Side-chain replacements in a minibinder against glucose-1-phosphate thymidylyltransferase

The target was a glucose-1-phosphate thymidylyltransferase from Streptomycetaceae, represented by a sequence that may cover only one domain of the enzyme. Its binding site combined a helical face bearing charged and aromatic side chains, strands with small or aliphatic residues, and a proline-rich loop.

Target sequence: MKALVVPASGPVLPHVLRGIADAGVVDVGVVVAGPDDGVRTEAGDGSRFGISVTYVPGHQGRAGTLDAVRSAREWLADDDFVLCAGDGFPDGGIGGQLEEFRVRRPAAQIVAARIAGPPPWEVYFFTSALHTAVEAVGPAAGNGPELSDALRWLYDRGLGVTACAGPVRECGEPGGHGSPRGAAEAGSVGG

The starting design was a helical minibinder of 85 residues: MELEKILEEQEKKDSENSRGFIFVLANKLYLHYERGKISKEEYKKELKEIIKLLKKRIKETKSKSNKEFYKLLLKEFEEMYKEAN

In the starting complex, the binder's first helix met target R152 and Y155, its second helix ran across the site, and its fourth helix reached target I115 and A116. All structures and binding outcomes were computed by a model; none was measured. Each variant was made from the best design up to that point, the current lead, and compared with it.

The first variant carried E34V, replacing a second-helix glutamate that had no stable contact with the target. It was a far better predicted binder and became the current lead. V34 made no lasting contact either, but the binder shifted, bringing its S18 against target Y155, V24 against target I110 and L31 against target E122. Binder R35 exchanged its salt bridge to target E146 for one to E122, binder K28 lost its bridge to target D149, and binder E16 moved away from the like charge of target E100. The benefit probably came from this reseating, which removal of the negative charge may have allowed.

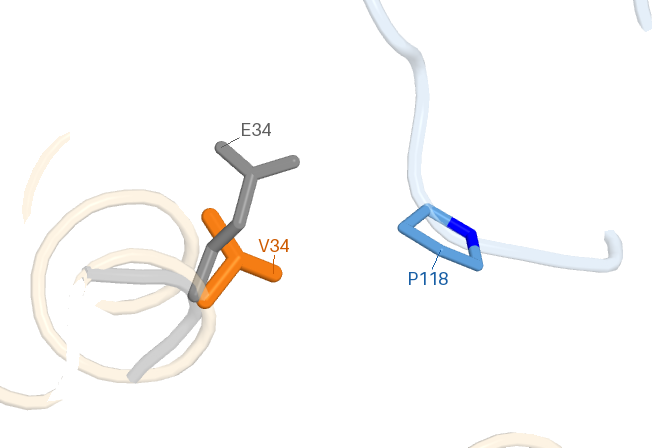
E34V is shown near target P118, with the old binder laid onto the new pose, the old side chain in gray, the new one in orange and the target's residues in blue. These views use one predicted model apiece and draw its polar contacts as dashes; only those that persist from model to model count as bonds in the text.

E16Y+K82T replaced a second-helix glutamate that formed a salt bridge with target R104, together with a fourth-helix lysine that had no regular partner on the target. By the model, this variant was less likely to bind. Y16 lay against target R104, E173 and P174 and hydrogen-bonded to E173, while T82 stayed unengaged. The new contacts may not have repaid the lost charge pair, although the two replacements were not separated.

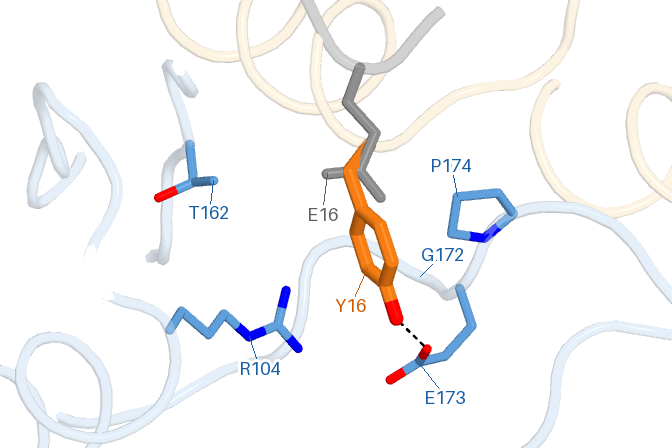
E16Y is shown with target R104, T162, E173 and P174.

In N27H+K82R, the same lysine was changed along with a second-helix asparagine that only grazed target I110, V111 and A113. The result was a poorer predicted binder. H27 hydrogen-bonded to the backbone of target I115, binder Y30 reached target A116, and R82 found no steady partner. These contacts did not explain the decline.

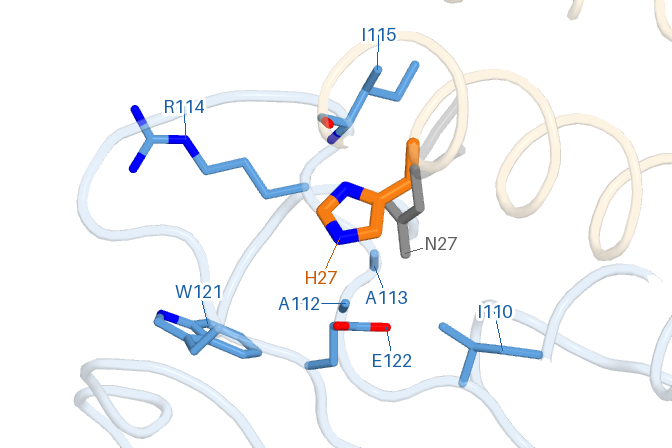
N27H is shown among target I110, A112, A113 and I115.

E2Y put an aromatic ring in place of the first-helix glutamate that paired with target R152. The model judged this variant far less likely to bind. Y2 rested on R152 and hydrogen-bonded to target D156, but the binder moved, and its N17 lost both a contact with target Y155 and a hydrogen bond to the backbone of target V161. Tyrosine apparently could not stand in for the salt bridge without disturbing other contacts.

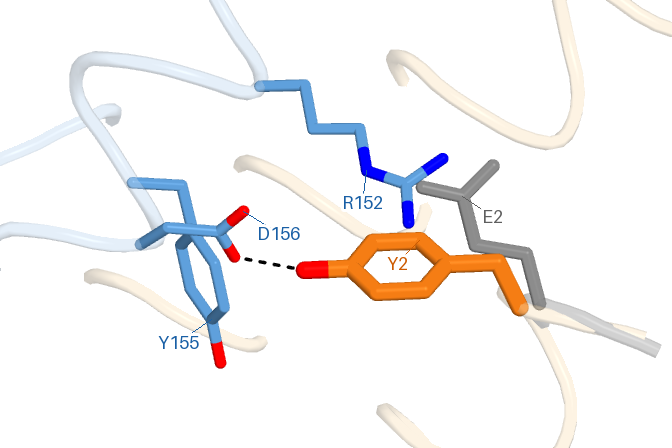
E2Y is shown beside target R152, Y155 and D156.

F23Y+L31F enlarged two hydrophobic residues of the second helix: F23, which lay over target A112, A163 and A165, and L31, which touched target E122. This was a much poorer predicted binder. Y23 contacted target I115 instead of the alanines, F31 turned to target P120, and binder R35 lost its salt bridge with E122. The alanine patch may have been a poor place for a hydroxyl group, though the bulkier F31 could also have been responsible.

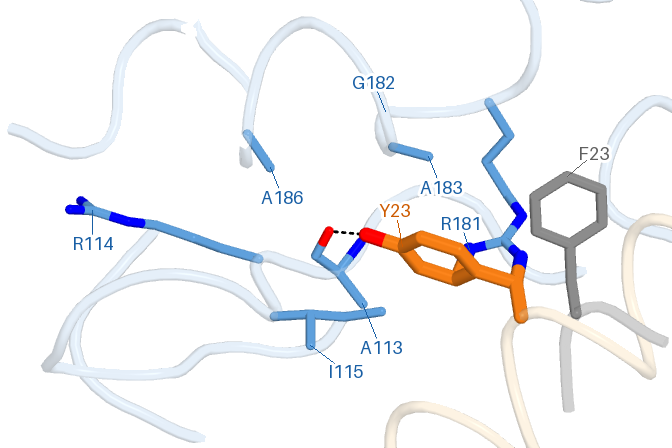
F23Y is shown with target A113, R114, I115 and R181.

K28N shortened a second-helix lysine that made only glancing contact with target E146 and S148. Binding became less likely, according to the model. N28 hydrogen-bonded to target S148 and D149, and some packing was gained elsewhere, but binder E9 lost its hydrogen bond to target Y155, S18 left that same ring, and binder F21 left target L151. The new bonds seem to have come at the expense of a better fit along the target helix.

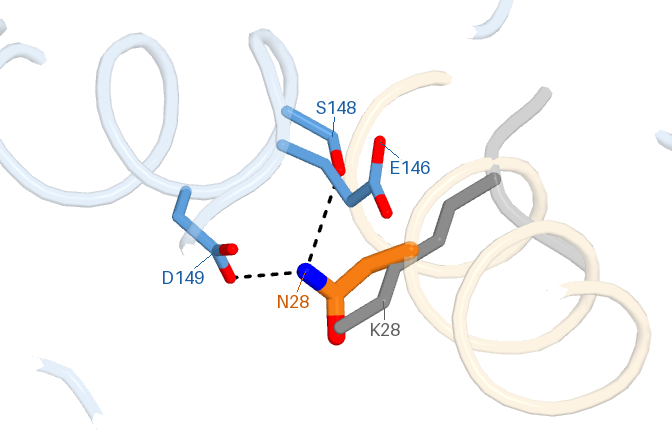
K28N is shown near target E146, S148 and D149.

E16Y+F23G altered both the glutamate paired with target R104 and the phenylalanine covering the target's alanine patch. The variant was a far poorer predicted binder, and the model could not place it reliably on the target. Because the earlier variant containing E16Y had suffered less, F23G probably added to the damage. Glycine would leave the patch uncovered and also tends to destabilize helices.

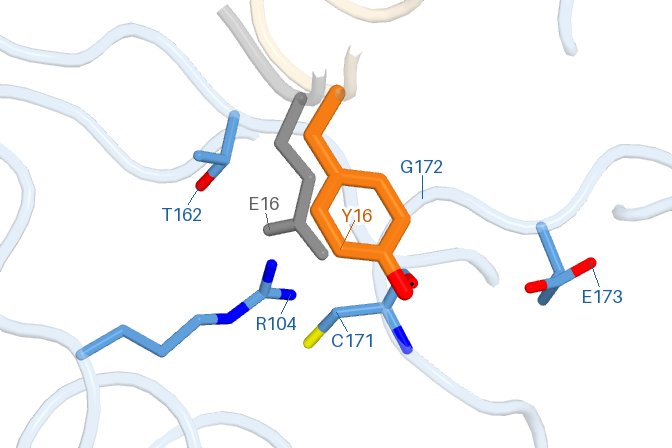
E16Y is shown with target R104, T162, C171 and E173.

E2Q+E76M neutralized two binder glutamates: E2, bridged to target R152, and E76 in the fourth helix, which paired with target R114 and touched I115. By the model, the variant was much less likely to bind. No dependable arrangement of the complex emerged. Losing salt bridges on two separate helices was a plausible cause, but the share of each remained unknown.

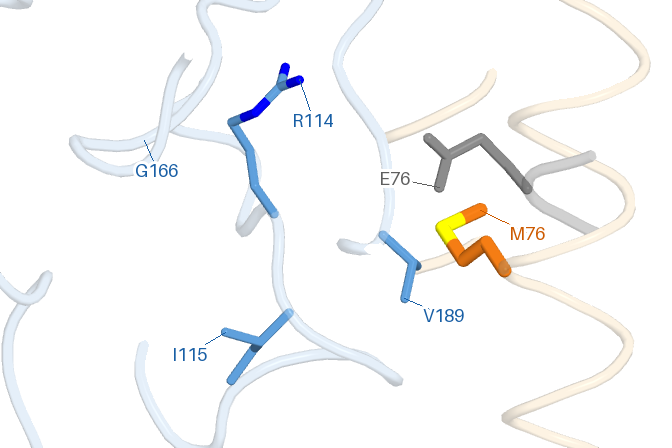
E76M is shown with target R114, I115, G166 and V189.

R35Y replaced the arginine near the end of the second helix that formed a salt bridge with target E122. It gave a poorer predicted binder. Y35 had no persistent contact with the target, and binder L31 also came away from E122, suggesting that the charge pair had helped hold this end of the helix down.

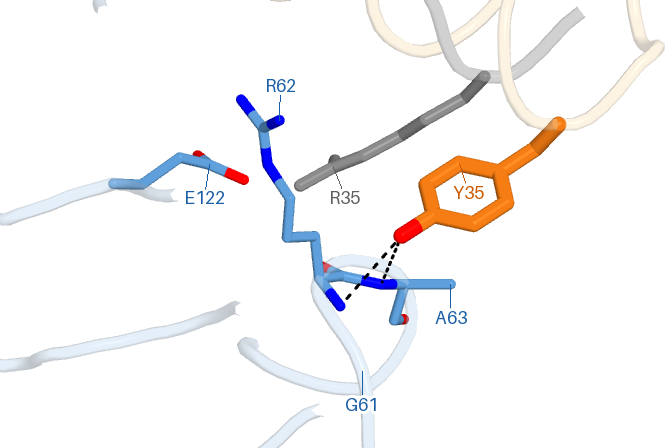
R35Y is shown with target G61, R62, A63 and E122.

E2D+F23V shortened the binder's acidic partner for target R152 and the hydrophobic side chain over target A112, A163 and A165. The model rated binding far less likely. D2 kept the salt bridge, whereas V23 reached only A163, and binder L31 lost contact with target E122. Poorer coverage of the alanine patch was the likelier cause, though the shorter aspartate may also have pulled the binder out of position.

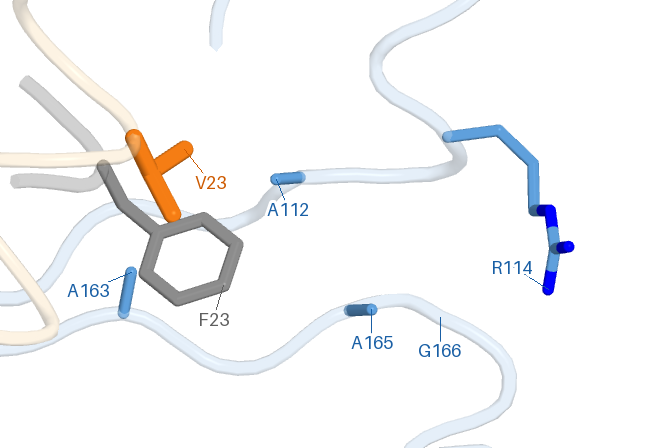
F23V is shown with target A112, R114, A163 and A165.

R35T placed a small polar residue at the binder position paired with target E122. This variant was a much poorer predicted binder. Like tyrosine, threonine held no stable contact, and binder L31 again left E122, although binder Y30 reached target G117. Both results pointed to a need for the long, positively charged side chain, and threonine's low helix propensity may have added to the cost.

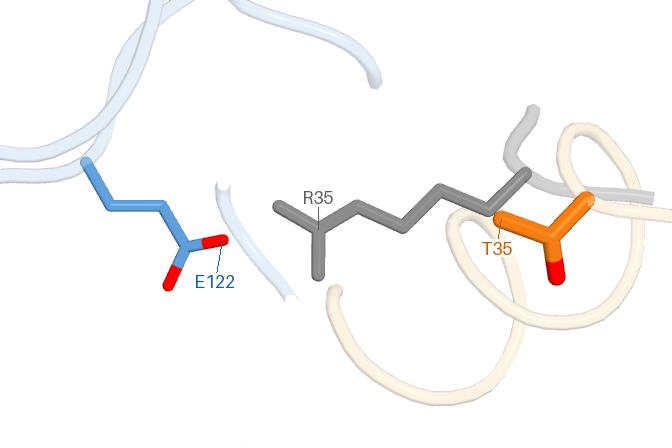
R35T is shown with target E122.

K28Y+Y30L changed two second-helix residues at the margin of the interface, where K28 brushed target E146 and S148 and Y30 brushed target G117 and P118. The pair made the design far less likely to bind, by the model. Its position on the target was too uncertain to interpret, and the faint original contacts did not account for so large a loss.

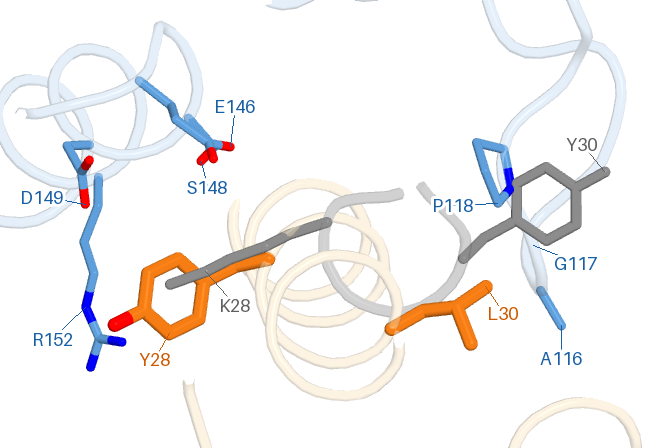
K28Y+Y30L is shown with target G117, P118, E146, S148 and D149.

V34Y+E78K replaced a second-helix valine and a fourth-helix glutamate, neither of which was in steady contact with the target. The variant was a better predicted binder and became the current lead, so both replacements were carried forward. Y34 lay against target P118, P119 and P120, while K78 remained without a partner. Aromatic rings stack well on proline, which made Y34 the probable source of the gain, although an effect of the charge reversal could not be excluded.

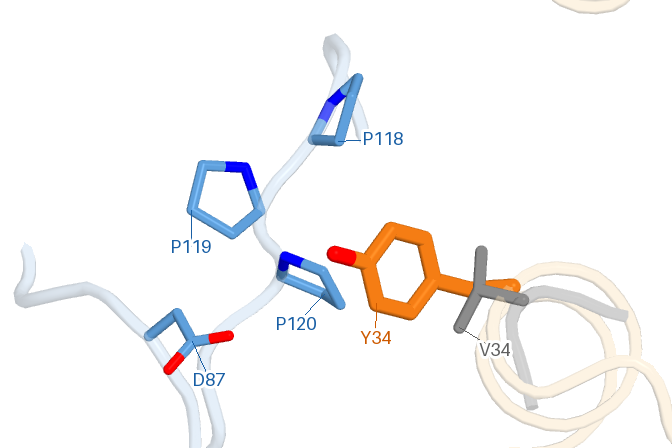
V34Y is shown with target D87, P118, P119 and P120.

I6S exchanged the first-helix isoleucine resting on target Y155 for a small polar residue. In the model, binding became much less likely. S6 made no lasting contact, and the binder also lost the hydrogen bond from its E9 to Y155, the salt bridge from its E16 to target R104 and the contact of its N17 with target G160. Hydrophobic packing at position 6 therefore appeared to support a wider set of interactions.

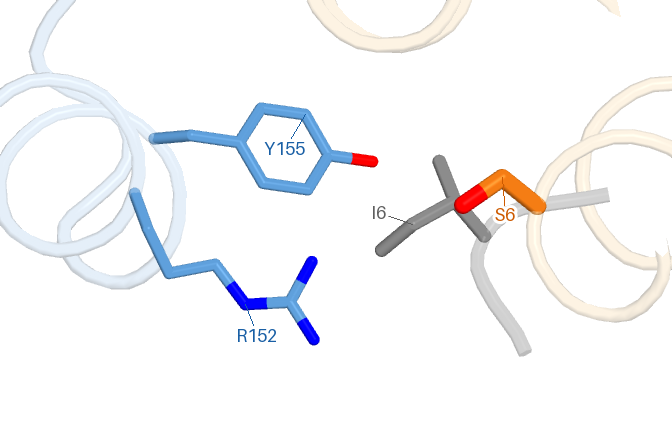
I6S is shown beside target R152 and Y155.

I6Y+Y30I enlarged that same neighbor of target Y155 and replaced binder Y30, which in the current lead lay against target I115 and P120. A far poorer predicted binder resulted, with no trustworthy placement on the target. Tyrosine may have been too bulky at position 6, or isoleucine too short to span the target loop from position 30; the variant could not distinguish these explanations.

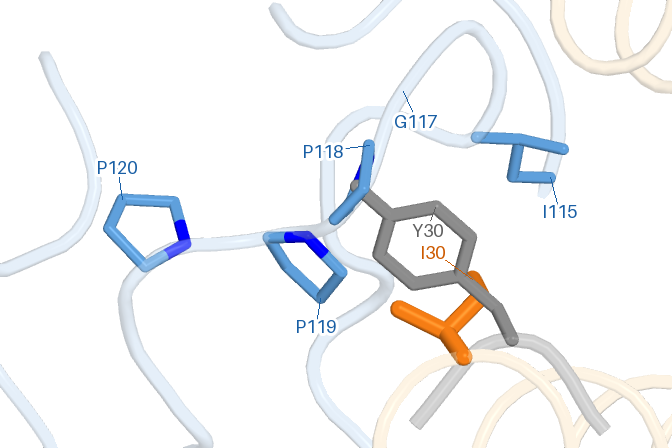
Y30I is shown with target I115, G117, P118 and P120.

E16S+G20A replaced the binder's partner for target R104 and added a methyl group to a second-helix glycine that skimmed target V161, T162 and A163. The model found this variant less likely to bind. A20 fitted against those strand residues, but S16 touched target G172 in place of R104, and binder N17 left target G160. As with E16Y, the missing salt bridge was a reasonable explanation, though position 16 was never changed alone.

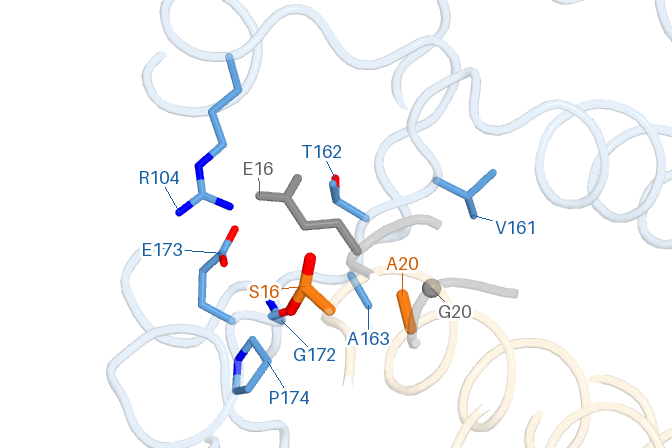
E16S+G20A is shown with target R104, V161, T162, A163 and G172.

E9Q+G20S altered the same glycine and the first-helix glutamate that lay against target Y155 and hydrogen-bonded to it. The variant was about as likely to bind as the current lead, by the model, and was not carried forward. Q9 preserved both interactions, suggesting that charge was unnecessary there. S20 contacted target T162 and A163 and hydrogen-bonded to the A163 backbone, while binder V24 withdrew from target S148 and L151. Gains and losses may have cancelled.

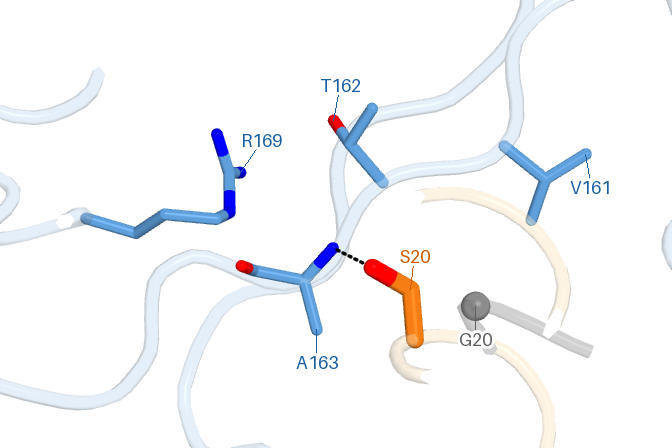
G20S is shown with target V161, T162, A163 and R169.

The best design overall was the V34Y+E78K variant, which differed from the start by E34Y+E78K. It was a far better predicted binder than the starting design, and its interface was modelled with confidence.

Final sequence: MELEKILEEQEKKDSENSRGFIFVLANKLYLHYYRGKISKEEYKKELKEIIKLLKKRIKETKSKSNKEFYKLLLKEFKEMYKEAN

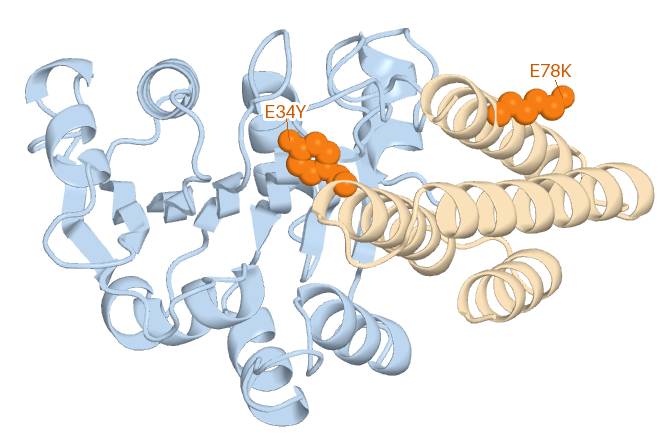
The whole final complex is shown with the target in pale blue, the binder in pale orange and the side chains that differ from the start as orange spheres.

Taken together, the predictions favored a binder that matched three target surfaces with nonpolar side chains of suitable size. On the target helix, Y155 was met by an aliphatic residue at binder position 6, a hydrogen-bonding glutamate or glutamine at 9 and the ring of F21, with binder V24 against target L151 and the nearby strand residue I110. Over target A112 and A163, phenylalanine was preferred at binder position 23, although its alternatives were only tested alongside other replacements. Along the proline-rich loop, the best design carried tyrosines at binder positions 30 and 34.

Around this packing, the predictions favored complementary charges: acidic residues at binder positions 2 and 16 for target R152 and R104, and arginine at 35 for target E122, with binder L31 beside it. They argued against glutamate at binder position 34, against shrinking or enlarging the hydrophobic residues at 6 and 23, and against giving up those salt bridges. They also gave no support to adding hydrogen bonds where these drew the binder away from its contacts around target Y155.